Client: The target is a DUF4276 family protein from Planctomycetota, possibly just one domain of it: MSRVLALVEGQTEQAFVKQVLAPELSARGVFLTAALIGKPGRKGGIRPYEIVRGDILRLLKQDRQQFCTTMLDYYGLPAGWPGKAGGRGSPSSLAEHIEQAMRDDVAAAMGEGFTPTRFIPYIQMHEFEALLFSDPGVLAGVLDVPGLAETLQGIIAQCGEPERIDDSPEGAPSKRISQHSRRYNKVVHGTIAAQRIGLTRMRDRCPHFAAWLGGLGHLGSAAPG

The starting design is this 63-residue minibinder: MSRKGKLTEEEEDEAYDEMNDIFYEVVFKMADKKPKPLTEEDFRALLAVFNYLFDQFIEEVER

Structure prediction before any mutation:
């Protein structure tokens, strides 16, 4: 039985953790909860690494039996974020470069006696909404927009897989959705779509996400000692 | 908030996102006190309420 706290950027990820991830992981003895980065009431859009780092260190120090993970969108990370510069290759390689830099920094800051495996950084390539492209037909059905399924399928055919949808001329995953559905509400529609698509389909289509979810699930098998 | 001129599309989108985040922050704090998770019907009802409030807010700001 393992307790894991996910630091997330916003209400969409908070809902995703609570409504979709936590039930699945609970069956494996992993109790995942979400906390928003920073103080209550702070506006989104500015999340310097120092703020997130401070929250990570505080949480790891407050409870030595708890694991800490993140769910942070690659889109919008400041250029100075550890490991963002100099990364290249696949979505997984870009994310892993950042995640390793974060692991190194947190381990150095925590010092001797820290068990590095208690910190599991995760960067979502390129936004949360990429996961919703795992099933364009379901997503289009939730938004109830005629012709949207074909449009979203075309985006996937062009990009190859959901985690490759980036800041190209067609825009980020969320921008691609909102361009065709002005009433897209990222919290409500994102949560409903994620629930209907389901984790099996998301794992099949999103390798970096699948690796993260699998790693979290294994924490229940490793039973803390 | 300005009570005179119209918001630009960018300003309106930013307001929508900020108000949506605050609204669901409160919703989830209250929902965490309940044993039963929110259903899809609950989310759609909350969406309708939020969109109504947001539309009233924009109408007031642009009056």
């Amino acid at each position: 039985m393992s307790r894991v706290l996910a630091l997330v950027e916003g209400q969409t990820e908070q809902a995703f953790v609570k409504q979709v991830l936590a039930p699945e992981l609970s069956a494996r003895g992993v109790f995942l909860t979400a906390a928003l980065i920073g103080k209550p009431g702070r506006k989104g859009g500015i999340r310097p690494y120092e703020i997130v780092r401070g929250d990570i260190l505080r949480l790891l120090k407050q409870d030595r039996q708890q694991f800490c993970t993140t769910m942070l969108d690659y889109y919008g990370l400041p250029a100075g974020w550890p490991g963002k510069a100099g990364g290249r290759g696949s979505p997984s390689s870009l994310a892993e470069h950042i995640e390793q830099a974060m692991r190194d920094d947190v381990a150095a800051a925590m010092g001797e006696g820290f068990t590095p495996t208690r910190f599991i950084p995760y960067i979502q390539m390129h936004e949360f909404e990429a996961l919703l492209f795992s099933d364009p037909g379901v997503l289009a059905g939730v938004l109830d927009v005629p012709g949207l399924a074909e449009t979203l399928q075309g985006i996937i055919a062009q990009c190859g897989e959901p985690e490759r949808i980036d800041d190209s001329p067609e825009g980020a995953p969320s921008k691609r959705i909102s361009q065709h559905s002005r009433r897209y509400n990222k919290v409500v529609h994102g949560t409903i779509a994620a629930q209907r698509i389901g984790l099996t389909r998301m794992r099949d289509r999103c390798p970096h996400f699948a690796a993260w979810l699998g790693g979290l699930g294994h924490l229940g098998s490793a039973a803390p000692g | 908030m300005s009570r005179k001129g119209k918001l630009t599309e960018e300003e309106e989108d930013e307001a929508y996102d900020e108000m949506n985040d605050i609204f669901y922050e409160v919703v989830f704090k209250m929902a965490d006190k309940k044993p039963k998770p929110l259903t899809e019907e609950d989310f759609r009802a909350l969406l309708a309420v939020f969109n109504y409030l947001f539309d009233q807010f924009i109408e007031e700001v642009e009056r």

How does it sit?

Consultant: It meets the target with two helices and their connecting loop. The binder's Tyr24, Phe28, Phe43 and Leu47 gather around the target's Val187, Val188 and Ile192. Binder Tyr16 and Asn20 hydrogen-bond to target Asn185, while acidic binder residues pair with the target's Lys18, Arg182, Arg183 and Arg196. Every structure and binding effect discussed here is computed, not measured.

Client: The first trial is E12D+E18Y+F28I. Binder Glu12 pairs with target Arg182, Glu18 has no lasting partner, and Phe28 rests on the target's Gln11, Gln14, Ala15 and Val187. Should I expect a boost in binding?

Consultant: No, expect a decline. Asp12 only grazes target Arg183, Tyr18 finds no partner, and Ile28 keeps just target Gln11, which binder Tyr24 lets go. The shorter side chains at 12 and 28 probably fall short of their former partners.

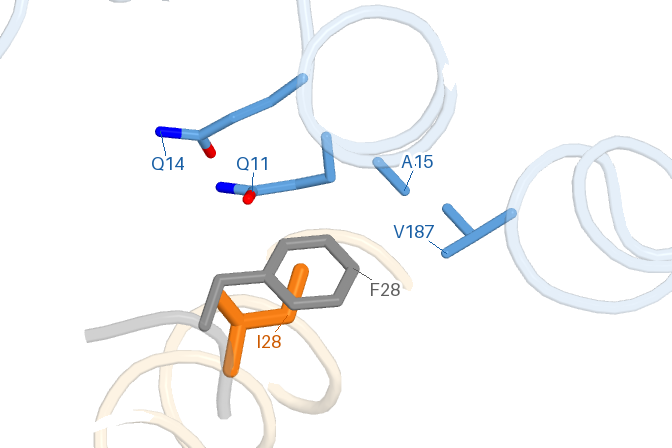
F28I beside target Gln11, Gln14, Ala15 and Val187, with the old side chain gray, the new one orange and target residues blue. The close-ups each come from a single predicted structure, whose polar contacts are dashed; the text goes by what most predictions agree on, which may be fewer bonds.

Client: Take N20E+A31S+E40R. Binder Asn20 hydrogen-bonds to target Asn185, Ala31 brushes target Lys18, and Glu40 lies on target Ile192 while pairing with Arg196. Is this likely to hurt the interaction?

Consultant: Yes, it likely hurts it badly. No reliable pose emerges, so the new contacts are unknown. Putting a positive charge where an acid faced target Arg196 is one plausible cause.

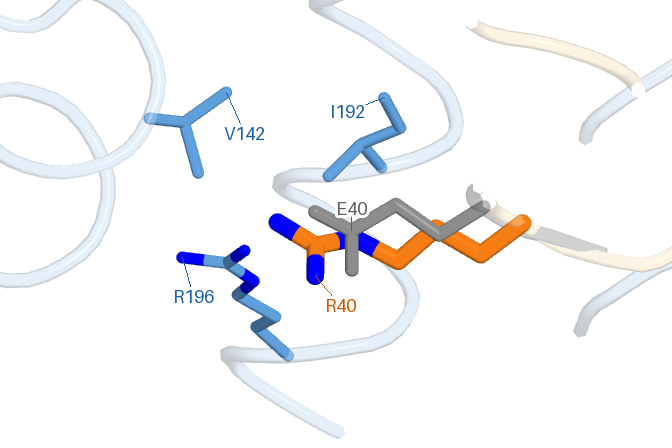
E40R, laid onto the earlier design's pose, near target Val142, Ile192 and Arg196.

Client: In F28Y+E40F+R44M, binder Phe28 and Glu40 start with those same contacts. Arg44 hydrogen-bonds to the backbone of target Val142 and leans on Ile192, close to the like-charged Arg196. Is the change favourable?

Consultant: No, it is predicted to be strongly unfavourable, and the binder cannot be placed with confidence. Phenylalanine cannot form Glu40's salt bridge, nor methionine Arg44's hydrogen bond, though the added hydroxyl at 28 could also matter.

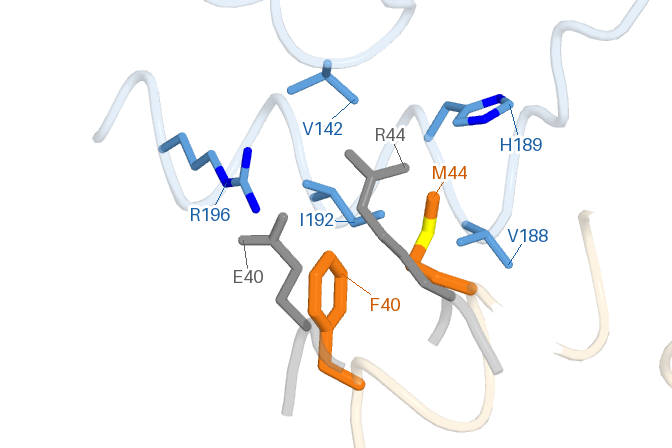
E40F+R44M near target Val142, Val188, His189, Ile192 and Arg196.

Client: Consider E12R+Y24M+L38F. Binder Glu12 pairs with target Arg182, Tyr24 covers the target's Gln11, Val187 and Val188, and Leu38 makes a backbone hydrogen bond with target Gln19. Harmful or helpful to the complex?

Consultant: Harmful, by prediction. Arg12 has no stable partner, and Met24 keeps the target valines but misses Gln11. Phe38 adds a backbone bond with target Gln195, apparently too little to offset the lost salt bridge and ring.

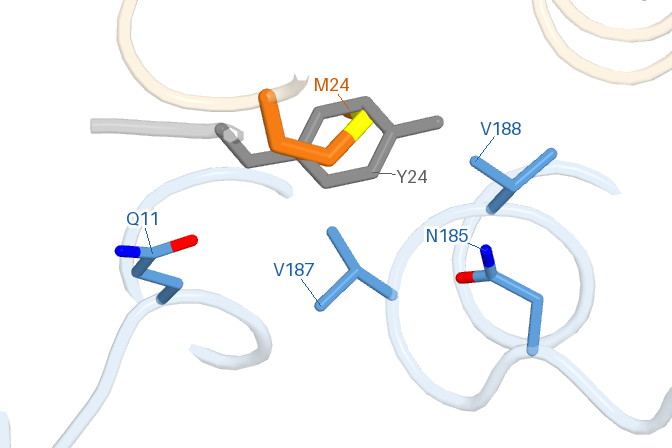
Y24M beside target Gln11, Asn185, Val187 and Val188.

Client: Should I expect Y16Q+E25K+D32N to boost binding? Binder Tyr16 hydrogen-bonds to target Asn185, Glu25 skims target Gln11, and Asp32 pairs with target Lys18.

Consultant: No, expect a steep decline, with no dependable pose. The binder gives up an aromatic hydrogen-bonding group and becomes more positive, which may suit this lysine- and arginine-rich site poorly.

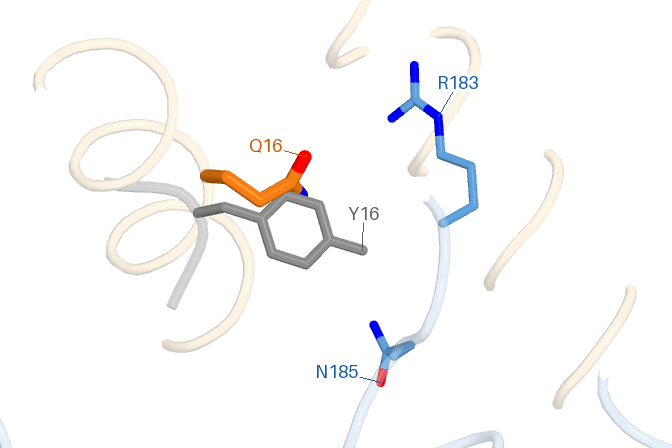
Y16Q near target Arg183 and Asn185.

Client: Is Y16S+E40H+R44K likely to hurt? Binder Tyr16 bonds to target Asn185, Glu40 to target Arg196, and Arg44 to the backbone of target Val142.

Consultant: Yes, it likely does severe damage, and the binder's placement becomes uncertain. Serine lacks tyrosine's reach and histidine lacks glutamate's negative charge, so several polar links may fail together.

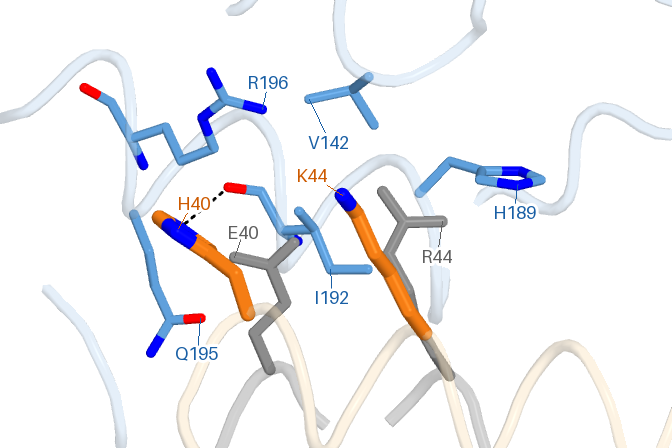
E40H+R44K near target Val142, His189, Ile192, Gln195 and Arg196.

Client: Is D21L+F28H+R44M favourable? Binder Asp21 lies against target Gln11 with a backbone hydrogen bond, Phe28 covers the target patch around Ala15, and Arg44 reaches target Val142 and Ile192.

Consultant: No, the prediction is very unfavourable and offers no trustworthy pose. Leucine puts a nonpolar group in polar surroundings, and histidine makes a smaller, more polar cover for that patch. Any of the replacements could be responsible.

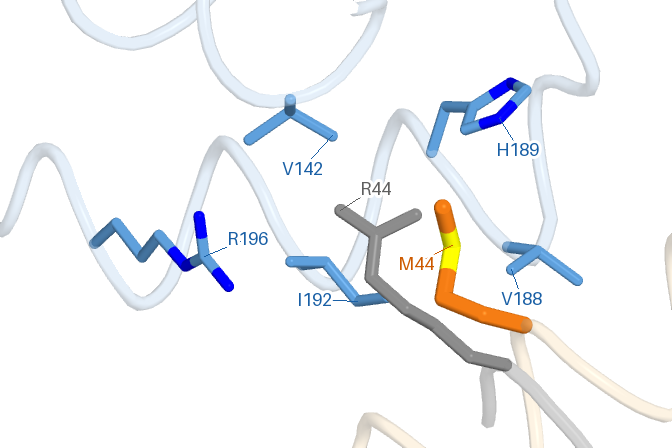
R44M near target Val142, Val188, His189, Ile192 and Arg196.

Client: D21E+L38I+E40D keeps every charge. Binder Asp21 meets target Gln11, Leu38 meets target Gln19, and Glu40 meets target Ile192 and Arg196. Harmful or helpful?

Consultant: Very harmful in the prediction, with no convincing arrangement of the pair. Charge alone seems insufficient: the length of an acid, or branching beside the loop's backbone, may matter too.

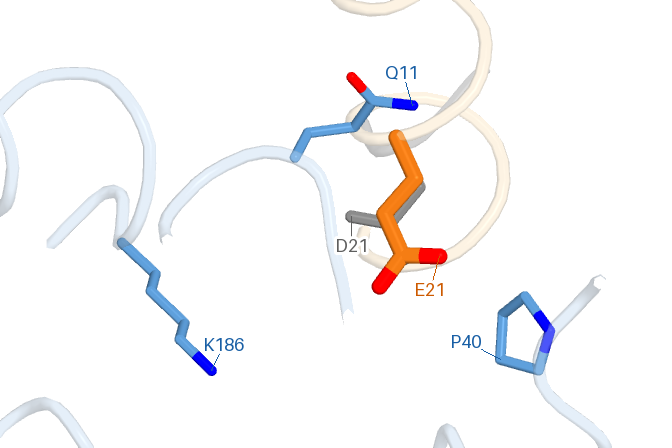
D21E near target Gln11, Pro40 and Lys186.

Client: Should I expect a boost from L38S+F43Y+R44L? Binder Leu38 bonds to target Gln19, Phe43 nestles among the target's Gln19, Val188, Thr191 and Ile192, and Arg44 meets target Val142 and Ile192.

Consultant: No, expect a decline. Binder Tyr43 and the Pro37 backbone now hydrogen-bond to target Gln19, but Ser38 hardly reaches it, and Leu44 keeps only target Ile192. Binder Phe28 also leaves target Ala15, and Asp32 leaves target Lys18, suggesting a shift that costs more than the new bonds return.

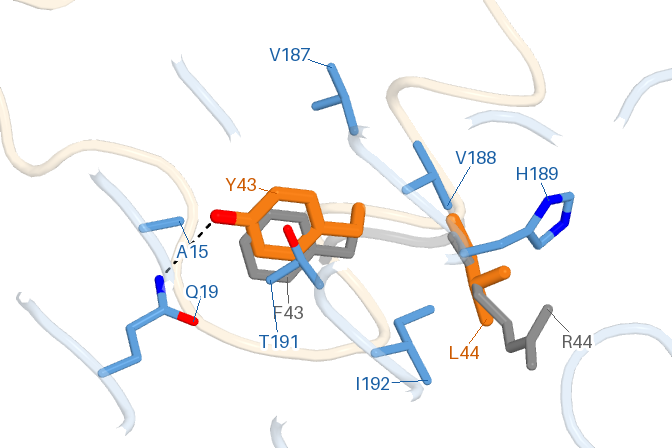
F43Y+R44L among target Ala15, Gln19, Val187, Val188, His189, Thr191 and Ile192.

Client: Is E9R+Y24F+P37L likely to hurt? Binder Glu9 pairs with target Arg182, Tyr24 covers the target's Gln11, Val187 and Val188, and Pro37 just brushes target Gln19.

Consultant: No, it should actually help, and it becomes the running best. Arg9 has no firm partner here, Phe24 keeps the tyrosine's contacts, and Leu37 settles against target Lys18 and Gln19. Binder Glu14 also meets target Lys43. Extra loop packing and a less polar ring over the valines could explain the gain, though neither is tested alone.

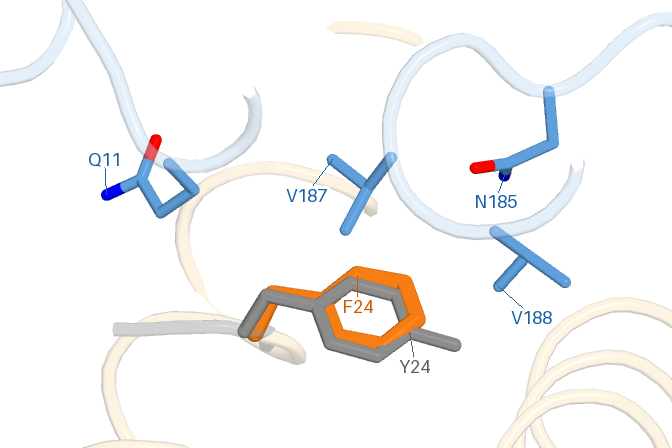
Y24F beside target Gln11, Asn185, Val187 and Val188.

Client: On that design, is P35G+K36G+R44Y favourable? Binder Pro35 and Lys36 have no regular target partners, and Arg44 still meets target Val142 and Ile192, near Arg196.

Consultant: Yes, it is predicted to be favourable, and all these replacements carry into the new running best. Gly35 stays free, Gly36 grazes target Lys18, and Tyr44 lies on target Ile192 without the Val142 bond. Binder Tyr16 gains packing against target Asn185, while Glu14 leaves target Lys43. Removing positive charge near target Arg196 may help, as may a more pliable loop.

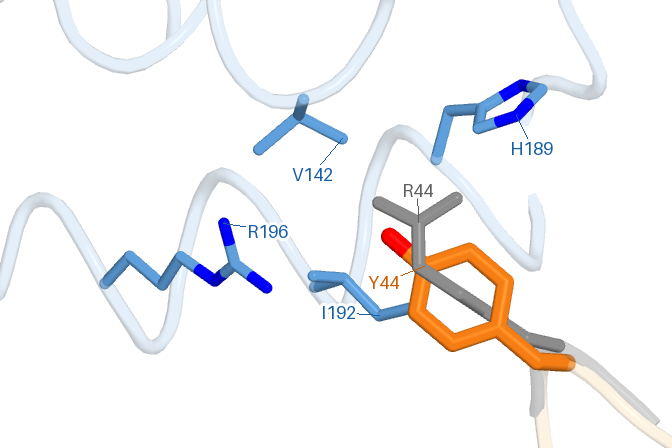
R44Y near target Val142, His189, Ile192 and Arg196.

Client: Is E25Y+Y44V+N51W harmful or helpful? Binder Glu25 skims target Gln11 and Arg42, Tyr44 lies on target Ile192, and Asn51 skims target Arg183.

Consultant: Harmful, as modelled. Tyr25 reaches target Leu36, and Trp51 meets target Arg183 and His189, but Val44 scarcely reaches Ile192. Binder Arg9 and Asp13 lose target Arg182, and Tyr16 loses its packing on target Asn185. The bulky additions may nudge the first helix out of place.

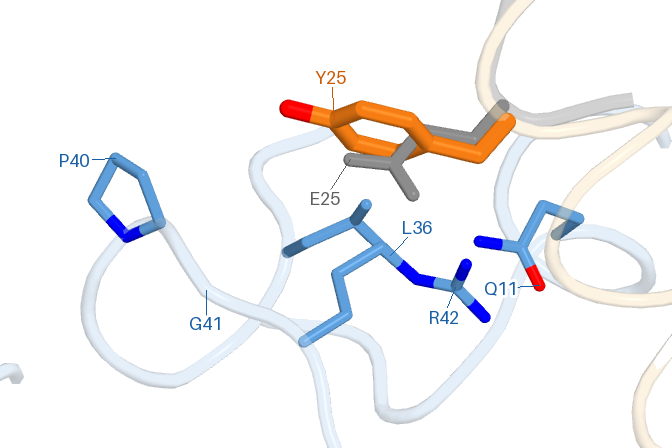
E25Y near target Gln11, Leu36, Pro40, Gly41 and Arg42.

Client: Should I expect R9E+E18A+M30Q to boost binding? In the running best, binder Arg9 rests against target Arg182 despite their like charges, while Glu18 and Met30 have no lasting partners.

Consultant: No, expect essentially no change, so the running best stays. None of the new side chains holds on to the target, and binder Glu12 loses its salt bridge with target Arg182. This hints that arginine at 9 is not essential.

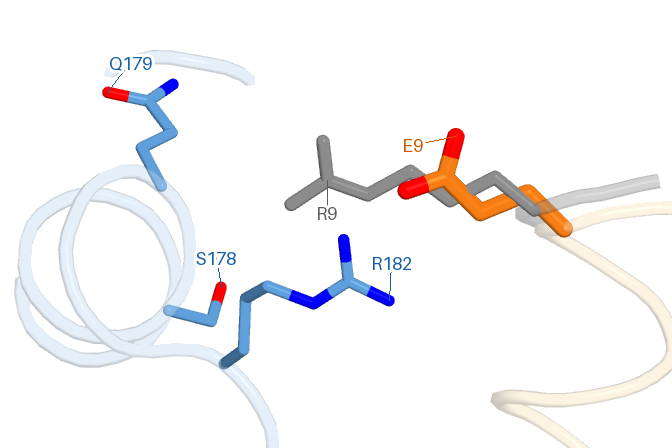
R9E near target Ser178, Gln179 and Arg182.

Client: Is D21T+Y44I+F54Q likely to hurt? Binder Asp21 now pairs with target Lys186, Tyr44 lies on target Ile192, and Phe54 has no consistent target contact.

Consultant: Yes, it likely hurts a great deal, leaving no credible pose. Threonine cannot make that salt bridge, isoleucine offers less surface than tyrosine, and losing Phe54 might loosen the binder's own fold.

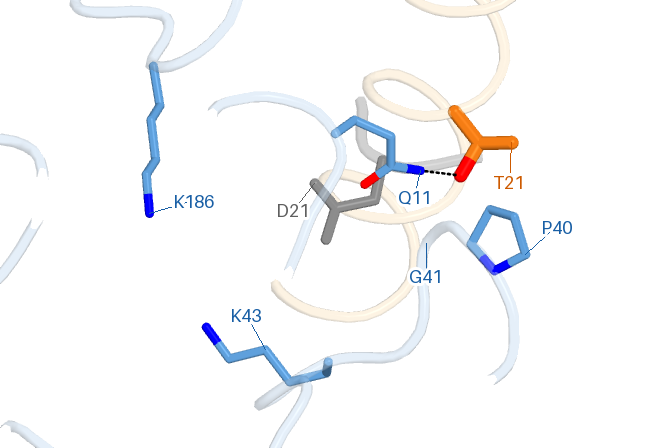
D21T near target Gln11, Pro40, Gly41, Lys43 and Lys186.

Client: Is N20Q+E40L+Y44F favourable? Binder Asn20 bonds to target Asn185, Glu40 pairs with target Arg196, and both Glu40 and Tyr44 touch target Ile192.

Consultant: No, it is computed to be highly unfavourable, with the pose unresolved. Leucine cannot pair with target Arg196, and glutamine may be too long for the Asn185 bond. The effect of losing Tyr44's hydroxyl cannot be separated out.

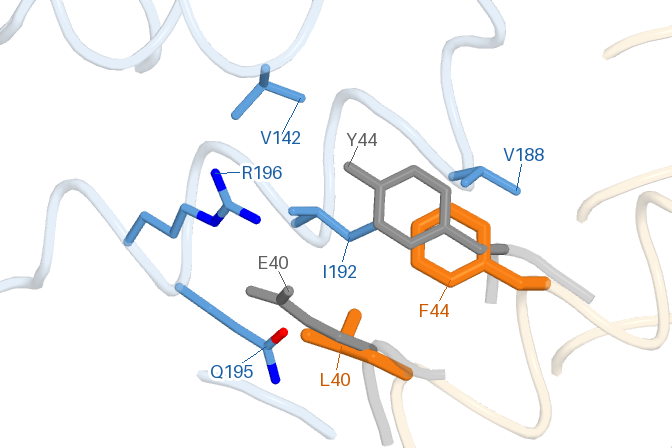
E40L+Y44F, laid onto the earlier design's pose, near target Val142, Val188, Ile192, Gln195 and Arg196.

Client: Is E12L+Y44R+N51G harmful or helpful? Binder Glu12 pairs with target Arg182, Tyr44 lies on target Ile192, and Asn51 skims target Arg183.

Consultant: Predicted to be very harmful. Arg44 recovers its bond to target Val142 but again sits near Arg196, and Leu12 and Gly51 find no partners. Binder Arg9 and Asp13 lose target Arg182, and Tyr16 stops packing on target Asn185. Lost charge pairing, renewed repulsion and a glycine within a helix may all contribute.

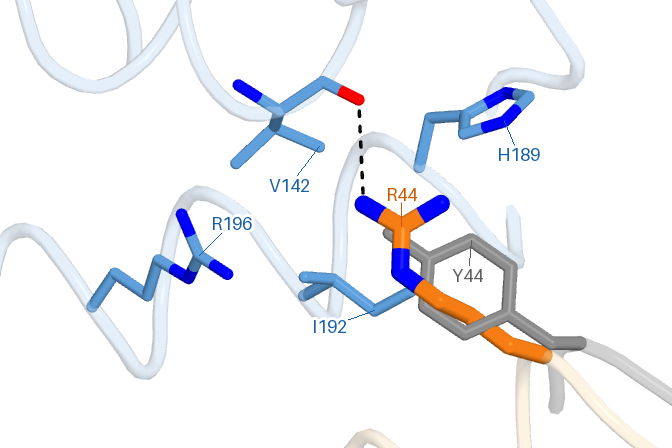
Y44R near target Val142, His189, Ile192 and Arg196.

Client: Which design comes out best overall?

Consultant: The one carrying E9R+Y24F+P35G+K36G+P37L+R44Y, which has a confidently modelled interface and is predicted to bind far better than the start: MSRKGKLTREEEDEAYDEMNDIFFEVVFKMADKKGGLLTEEDFYALLAVFNYLFDQFIEEVER

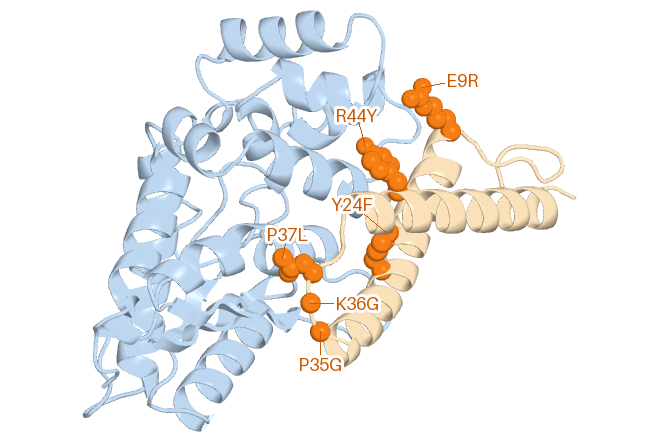
The whole final complex, with the target pale blue, the binder pale orange and the side chains that differ from the start as orange spheres.

Client: So what does this target want from a binder?

Consultant: The predictions favour a nonpolar centre: binder Phe24, Phe28, Phe43 and Leu47 around the target's Val187 and Val188, with Tyr44 on target Ile192. In the binder's loop they favour glycines at 35 and 36, Leu37 against target Lys18 and Gln19, and Leu38 keeping its backbone bond with Gln19.

Around that centre, they favour binder Tyr16 and Asn20 for hydrogen bonds to target Asn185, and acids facing the target's positive charges: Glu12 and Asp13 for Arg182, Asp21 for Lys186, Asp32 for Lys18, Glu40 for Arg196 and Asp55 for Arg183. Binder positions 9, 18 and 30 look more tolerant.

Since the replacements come in groups, individual effects remain inferences. Still, the predictions argue against shrinking the central rings, putting positive charge near target Arg196, or shortening or removing Glu12. Above all, avoid disturbing binder Tyr16, Asn20, Asp21 and Glu40, since every variant altering one of them loses a reliable pose.